Mutating a minibinder against Spirosoma chagasin

The target is chagasin, a proteinase inhibitor of family I42, from Spirosoma.

Target sequence, possibly a single domain of the protein: MNLGLLLHIVLSCTNLMPPEDSVRRVRQGEVFTISLPSSIGTGYTWQLARPADSTHLTFMSKRYIAANDLDGGPGTDQFTFRAVKKGRVRLRFQYVRPWEKTLPKDTRYQTFSITIF

Starting binder sequence: SEEESYEALLENFDIIFRVVARQMEEDPDMSPEEFIRRAKALFKSVLEGEDKEFVREFLRNLKRDGVFDEYDDVERRALEAIKEEYE

A model of the two together, with the target as the first chain:
Amino acid sequence: MNLGLLLHIVLSCTNLMPPEDSVRRVRQGEVFTISLPSSIGTGYTWQLARPADSTHLTFMSKRYIAANDLDGGPGTDQFTFRAVKKGRVRLRFQYVRPWEKTLPKDTRYQTFSITIF
Amino acid sequence: SEEESYEALLENFDIIFRVVARQMEEDPDMSPEEFIRRAKALFKSVLEGEDKEFVREFLRNLKRDGVFDEYDDVERRALEAIKEEYE
Repeated sequence: MNLGLLLHIVLSCTNLMPPEDSVRRVRQGEVFTISLPSSIGTGYTWQLARPADSTHLTFMSKRYIAANDLDGGPGTDQFTFRAVKKGRVRLRFQYVRPWEKTLPKDTRYQTFSITIF
Repeated sequence: SEEESYEALLENFDIIFRVVARQMEEDPDMSPEEFIRRAKALFKSVLEGEDKEFVREFLRNLKRDGVFDEYDDVERRALEAIKEEYE
């Protein structure tokens, strides 16, 4: 067993592992936003992969915020929620072209763990 | 404010039209119907979470105020399509 090879594999695995869930703590009644980098010029936009837990959250709006006047450049999908009930809830987002019926196998996902206190 | 929400939403609609127009430039075989389908899907994505009565009123006001007439034929047809979705 080569120690240098083992270290290389470990470092490579940490670079390729999916990111951990983002954690958010919010107060009951608070309005908060989740912002996800996006490039709408490719036709891709973030959307909820499933309806948000309406017992704990109210989904209020989604907006695309362009970083500049270049439509093909970087931007942000901003989702606004109200925390309505104490507890823990997960939000899962998918990065898709909304006119395509079938999601590719390598579709990007992002998950947020929200604690409402 | 409600006025700021209207302006932000209209800005997003304009961005969407520019996005789909660029896609059409990159694929000259894209039909007007495909343009409308893609624009409508992106409009629905931006409108997700909004109150449906607010959306209906927003779209009615745009048409009443002549805003639809500021767009070319294909774009105006896309606006009519999303308006019909919320009627």

All structures and outcomes here are computed predictions, and none has been measured.

Trial 1. What happens when the starting binder, the first parent sequence, has arginine 18 changed to methionine and glutamate 48 to tryptophan?

Result: The variant is expected to be a much weaker binder. In helix 1, Met18 still touches the target's Asp71 but cannot keep arginine's salt bridge. In helix 2, Trp48 stays against target Phe59 and adds a backbone hydrogen bond with target Lys62, while binder Asn12 loses its hydrogen bond to target Tyr64. The lost polar contacts may outweigh the gains.

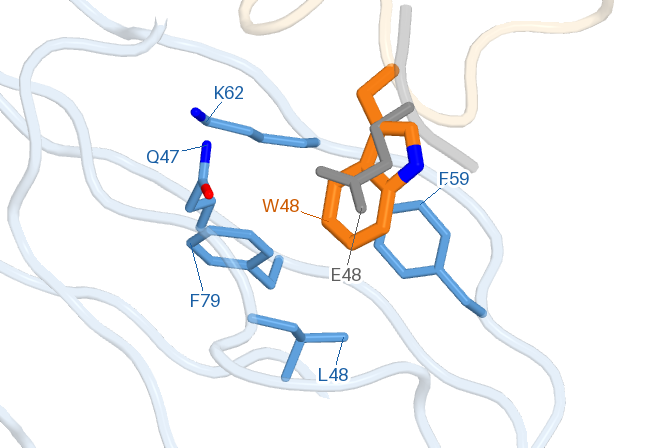
Glutamate 48 to tryptophan near target Phe59 and Lys62, with the old side chain gray, the new one orange and target residues blue. These views use one predicted model apiece and draw its polar contacts as dashes; a bond that most other predictions lack is treated as absent in the text.

Trial 2. How does changing leucine 42 to phenylalanine affect the binder?

Result: A far weaker binder is expected. Leu42, in helix 2, rests against the target's Pro98 and Trp99, and the variant cannot be placed reliably on the target. Both side chains are hydrophobic, so the size or shape of the ring may be the difficulty.

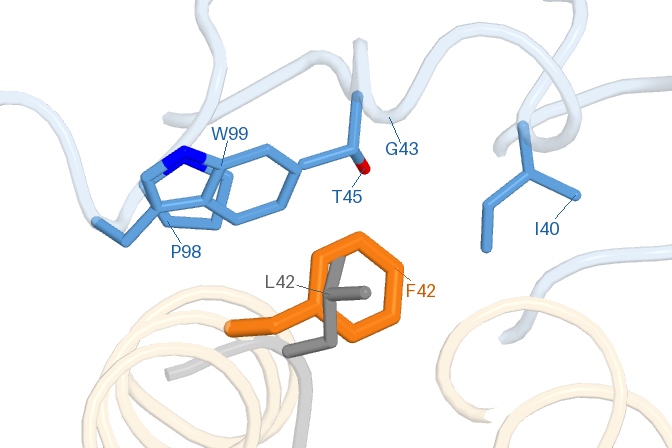
Leucine 42 to phenylalanine, overlaid on the parent's pose near target Pro98 and Trp99.

Trial 3. What follows from mutating leucine 9 to glutamate and arginine 37 to threonine?

Result: This pair is expected to make a much weaker binder. Binder position 9 loses a faint contact with the target's Arg63. Binder Arg37 lies against target Trp99 and hydrogen-bonds to its backbone, whereas Thr37 has no lasting contact. Threonine is probably too short to reach, although the mutations' effects cannot be separated.

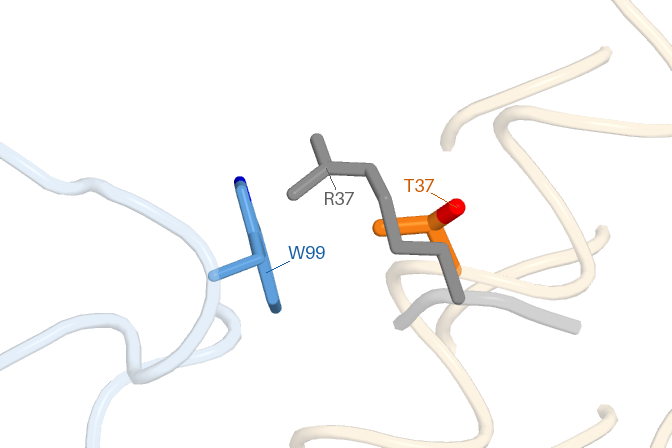
Arginine 37 to threonine, with target Trp99.

Trial 4. What if helix 2 has glutamate 34 changed to arginine and leucine 42 to valine?

Result: The design is expected to be a far weaker binder, and its position on the target is uncertain. In the parent, Glu34 only grazes target Trp99, while Leu42 sits against both Pro98 and Trp99. Valine is shorter and less suited to a helix, which makes it a plausible but unproven cause.

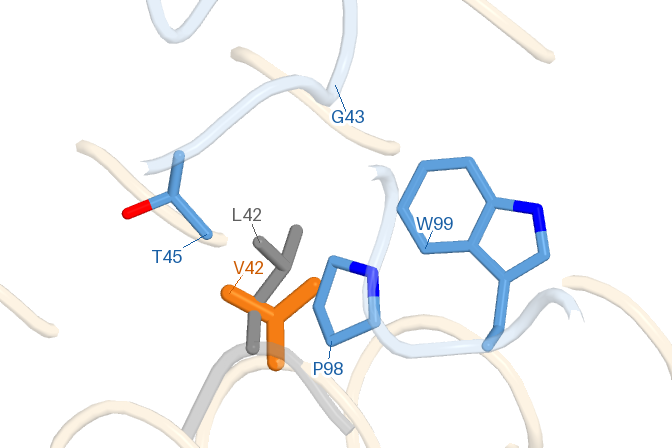
Leucine 42 to valine, overlaid on the parent's pose near target Pro98 and Trp99.

Trial 5. How does the binder fare with isoleucine 16 mutated to threonine and arginine 38 to tyrosine?

Result: It is expected to be a much weaker binder. Thr16 gives up a marginal contact with target Ile40. Tyr38 meets target Trp99 as arginine does, but binder Arg37 no longer rests on that residue. These modest changes do not clearly explain so large a loss.

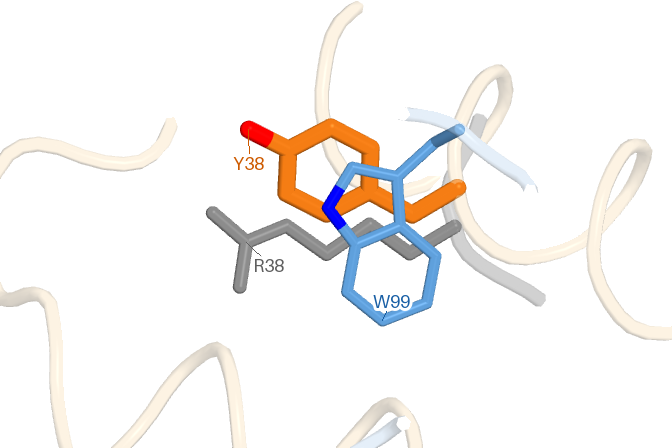
Arginine 38 to tyrosine, beside target Trp99.

Trial 6. What is the effect of changing glutamate 34 to leucine and arginine 38 to histidine?

Result: The expectation is a far weaker binder, with no dependable model of the complex. In the parent, Arg38 lies against target Trp99 and Glu34 just brushes it. Arginine's length and flat, charged tip can suit an aromatic ring, and histidine may substitute poorly, though Leu34 could also contribute.

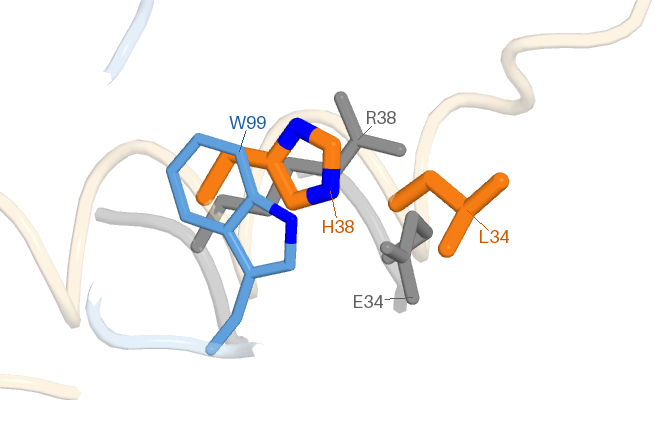
Arginine 38 to histidine and glutamate 34 to leucine, with target Trp99.

Trial 7. What happens when helix 2 has alanine 41 changed to phenylalanine and valine 46 to tyrosine?

Result: The variant is expected to be a stronger binder, and it becomes the parent sequence. Where Val46 only grazes target Lys62, Tyr46 lies against the target's Ile40, Thr45, Lys62, Arg63 and Tyr64, and hydrogen-bonds to Thr45 and Asp77. Phe41 keeps alanine's contacts with target Pro98 and Trp99, using a larger hydrophobic side chain. Binder Ile15 now reaches target Ile40, while binder Arg37 stops resting on Trp99. Tyrosine plausibly fills unused space with its ring and satisfies polar partners with its hydroxyl, but the gain belongs to the pair.

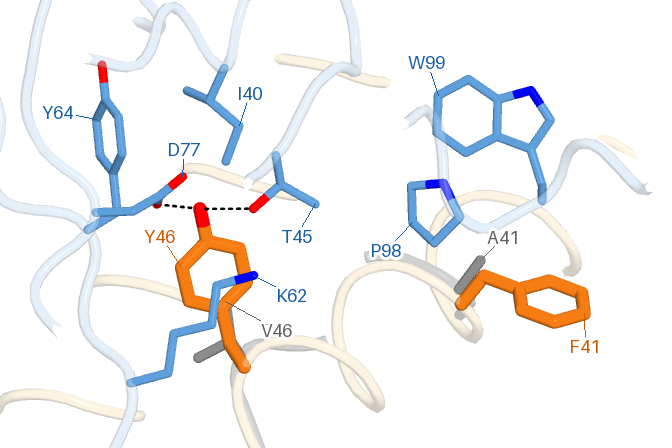
Valine 46 to tyrosine and alanine 41 to phenylalanine, with target Ile40, Thr45, Lys62, Tyr64, Asp77, Pro98 and Trp99.

Trial 8. What does mutating serine 45 to asparagine do?

Result: This design is expected to be about as strong a binder as the parent sequence, which is kept. Asn45 preserves serine's hydrogen bond to target Lys62 and adds contact with Pro98, while binder Ile15 loses target Ile40. Either small polar residue seems able to serve here.

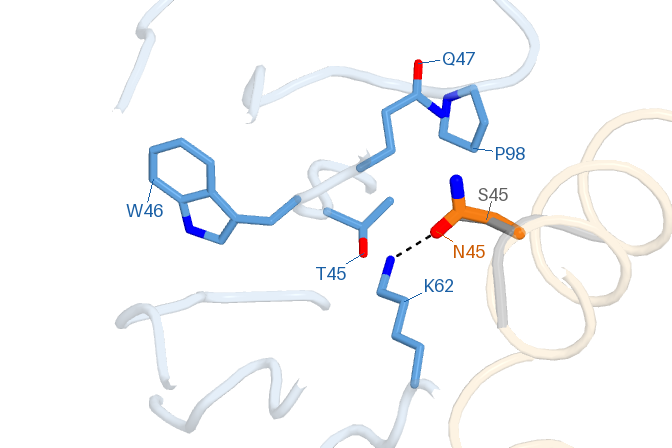
Serine 45 to asparagine, near target Lys62 and Pro98.

Trial 9. What comes of changing arginine 18 to phenylalanine and tyrosine 46 to glycine?

Result: A much weaker binder is expected, and no reliable bound arrangement emerges. Phenylalanine has no charge to pair with target Asp71, and glycine removes the whole side chain that reaches target Thr45 and Asp77. Glycine may also loosen helix 2. Either mutation could account for the loss.

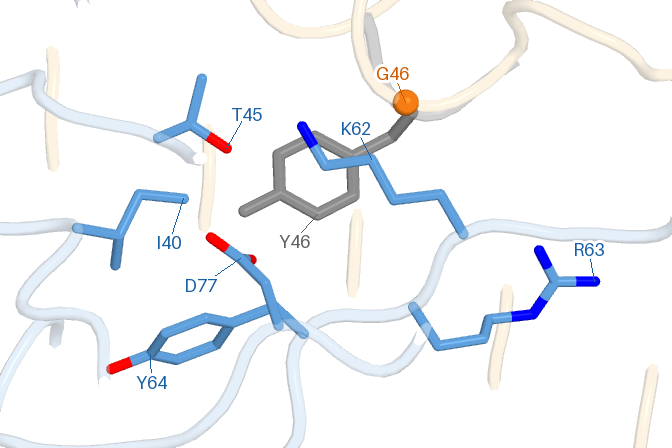
Tyrosine 46 to glycine, overlaid on the parent's pose near target Thr45, Tyr64 and Asp77.

Trial 10. What if glutamate 25 is mutated to arginine and glutamate 87 to alanine?

Result: The variant is expected to be a weaker binder. Neither glutamate has a lasting target contact. Arg25, in helix 1, only brushes target Asp71, and Ala87, at the chain's end, stays out of the interface. Binder Asn12 gains contact with target Arg63, but binder Leu9, Ile15 and Gln23 lose target Arg63, Ile40 and Trp99, respectively. This suggests an indirect effect on how helix 1 sits.

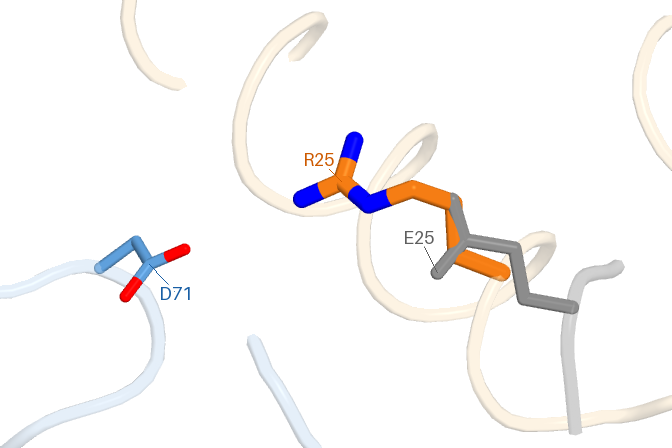
Glutamate 25 to arginine, with target Asp71.

Trial 11. How does the binder respond when helix 1 has leucine 9 changed to glutamate and arginine 22 to lysine?

Result: It is expected to be a far weaker binder. Leu9 rests on target Arg63, but Glu9 does not engage it despite the opposite charge. Arg22 hydrogen-bonds to the backbone of target Asp71, which Lys22 scarcely reaches. Binder Asn12 and Gln23 also stop lying against target Tyr64 and Trp99, respectively. Suitable charge apparently cannot replace reach and shape.

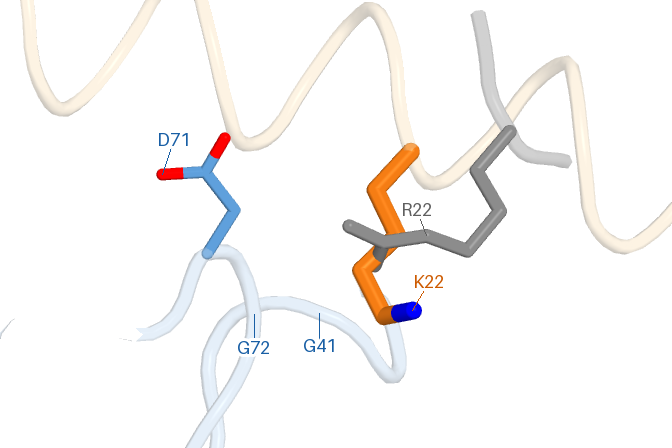
Arginine 22 to lysine, near target Gly41, Asp71 and Gly72.

Trial 12. What follows from changing glutamine 23 to histidine and tyrosine 46 to asparagine?

Result: Together these are expected to give a much weaker binder. His23 keeps the contact with target Trp99, but Asn46 only skims target Thr45, Lys62 and Tyr64 and lacks tyrosine's hydrogen bonds. New contacts from binder Ser45 and Glu48 do not make up the difference. A polar group at position 46 probably needs tyrosine's reach.

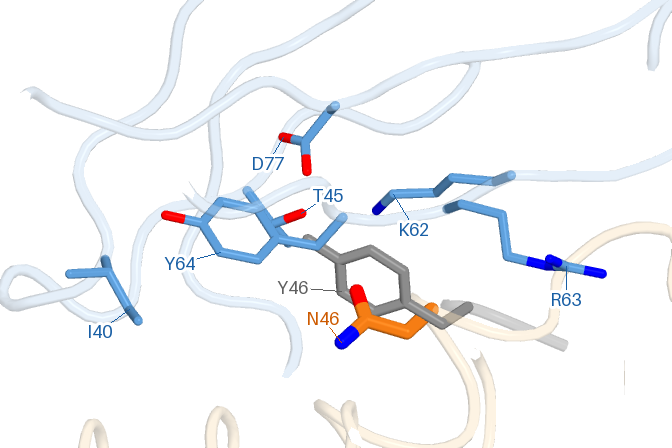
Tyrosine 46 to asparagine, near target Thr45, Lys62, Tyr64 and Asp77.

Trial 13. What is the effect of mutating phenylalanine 41 to valine and tyrosine 46 to tryptophan?

Result: The expectation is a much weaker binder. Val41 still touches target Pro98 and Trp99. Trp46 covers much of the same surface as tyrosine but makes no hydrogen bond to target Thr45 or Asp77. Aromatic bulk alone seems insufficient, although the smaller Val41 may share responsibility.

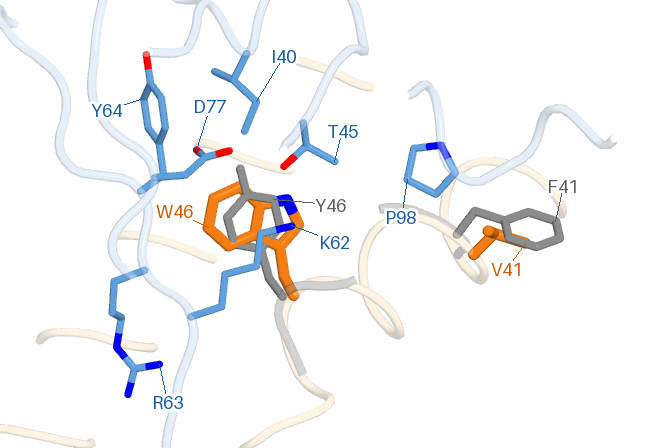
Tyrosine 46 to tryptophan and phenylalanine 41 to valine, with target Thr45, Tyr64, Asp77 and Pro98.

Trial 14. What happens when arginine 18 is changed to methionine on its own?

Result: This single mutation is expected to make a far weaker binder, with no trustworthy placement on the target. Methionine is long and flexible like arginine but cannot form the salt bridge to target Asp71. The missing charge is a likely reason, consistent with trials 1 and 9.

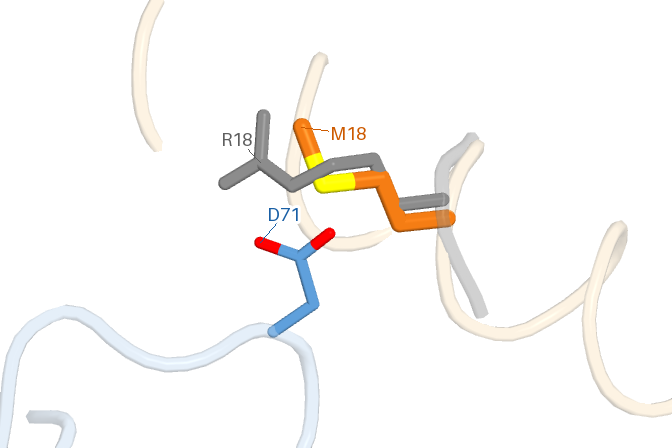
Arginine 18 to methionine, overlaid on the parent's pose beside target Asp71.

Trial 15. What does changing glutamine 23 to valine do?

Result: A much weaker binder is expected. Gln23 extends from helix 1 to target Trp99, and the variant has no well-defined bound position. Short, branched valine may fail to span that gap or may disturb the helix.

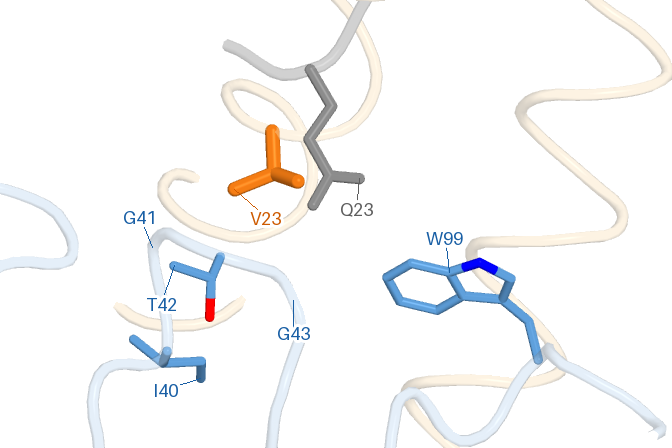
Glutamine 23 to valine, overlaid on the parent's pose near target Gly41, Thr42 and Trp99.

Trial 16. What if arginine 38 is mutated to proline and phenylalanine 41 to histidine?

Result: The design is expected to be a far weaker binder. Both new residues touch target Trp99, but His41 lacks phenylalanine's contact with Pro98. Binder Gln23 also loses target Trp99, and Tyr46 no longer rests on target Thr45. Proline may distort helix 2, and polar histidine may suit this hydrophobic patch less well.

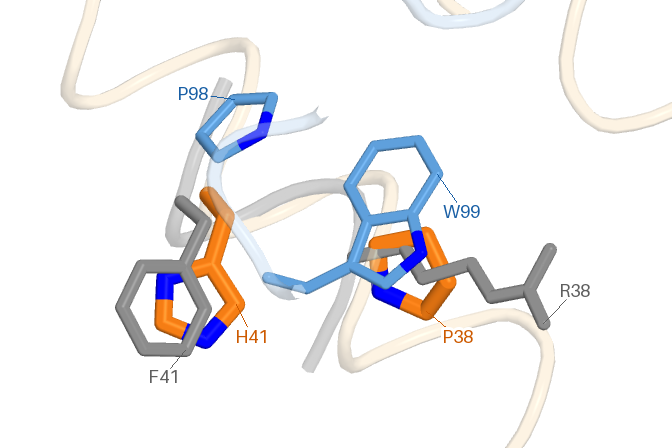
Phenylalanine 41 to histidine and arginine 38 to proline, with target Pro98 and Trp99.

Trial 17. How does the binder fare with glycine 49, in the loop after helix 2, changed to aspartate?

Result: It is expected to be a much weaker binder. Gly49 only brushes the target, while Asp49 contacts target Phe59 and Ser61 and hydrogen-bonds to the backbones of Ser61 and Lys62. However, binder Glu48 loses target Phe59, and Leu9 loses target Arg63. The contacts alone do not explain the large drop; the loop may need glycine's flexibility.

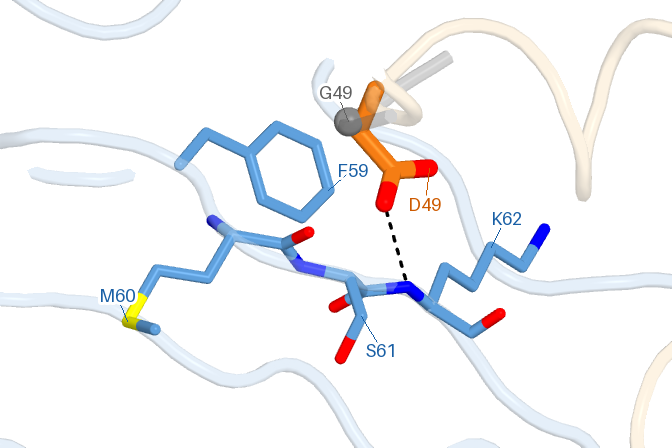
Glycine 49 to aspartate, with target Phe59, Met60, Ser61 and Lys62.

Trial 18. What comes of changing glutamate 57, in helix 3, to arginine?

Result: A stronger binder is expected, and this variant becomes the parent sequence. Neither side chain has a lasting contact with the target, so direct contacts do not explain the gain. Reversing a charge on this acidic binder might alter its internal or long-range electrostatics.

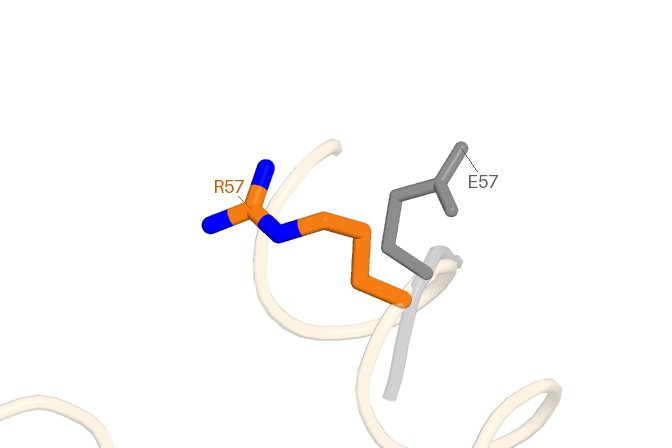
Glutamate 57 to arginine, with no target residue close enough to draw.

The best design carries alanine 41 to phenylalanine, valine 46 to tyrosine and glutamate 57 to arginine. It is expected to be a much stronger binder than the starting design, and its interface is predicted with confidence.

Final binder sequence: SEEESYEALLENFDIIFRVVARQMEEDPDMSPEEFIRRAKFLFKSYLEGEDKEFVRRFLRNLKRDGVFDEYDDVERRALEAIKEEYE

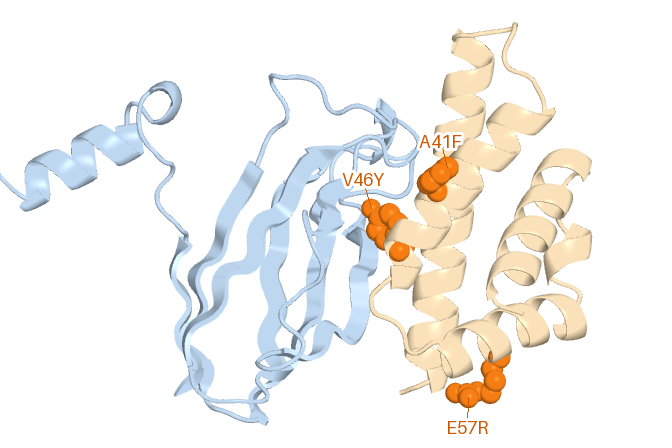
The final complex, with the target pale blue, the binder pale orange and side chains that differ from the start as orange spheres.

Against this target, the predictions favor tyrosine at binder position 46, with its ring against target Ile40 and Lys62 through Tyr64 and hydrogen bonds to Thr45 and Asp77. They favor hydrophobic Phe41 and Leu42 on the target's Pro98 and Trp99, with the long polar side chains of binder Gln23, Arg37 and Arg38 around Trp99. Binder position 45 accepts serine or asparagine as a partner for target Lys62, while binder Glu48 rests on target Phe59 and Glu50 forms a salt bridge with target Arg63.

Along helix 1, the final model uses nonpolar Leu9 against target Arg63, Ile15 and Val19 against target Ile40, and hydrogen bonds from Ser5 and Asn12 to target Arg63 and Tyr64, respectively. Arginine is favored at binder position 18, and less certainly at 22, although their contacts with target Asp71 are not prominent in the final model.

The predictions argue against methionine at binder position 18, valine at 23, phenylalanine at 42 and aspartate at 49, each tested alone. On the less direct evidence of paired mutations, they also discourage replacing Tyr46, Arg37 or Arg38, shrinking Phe41 or Leu42, and putting glutamate at position 9.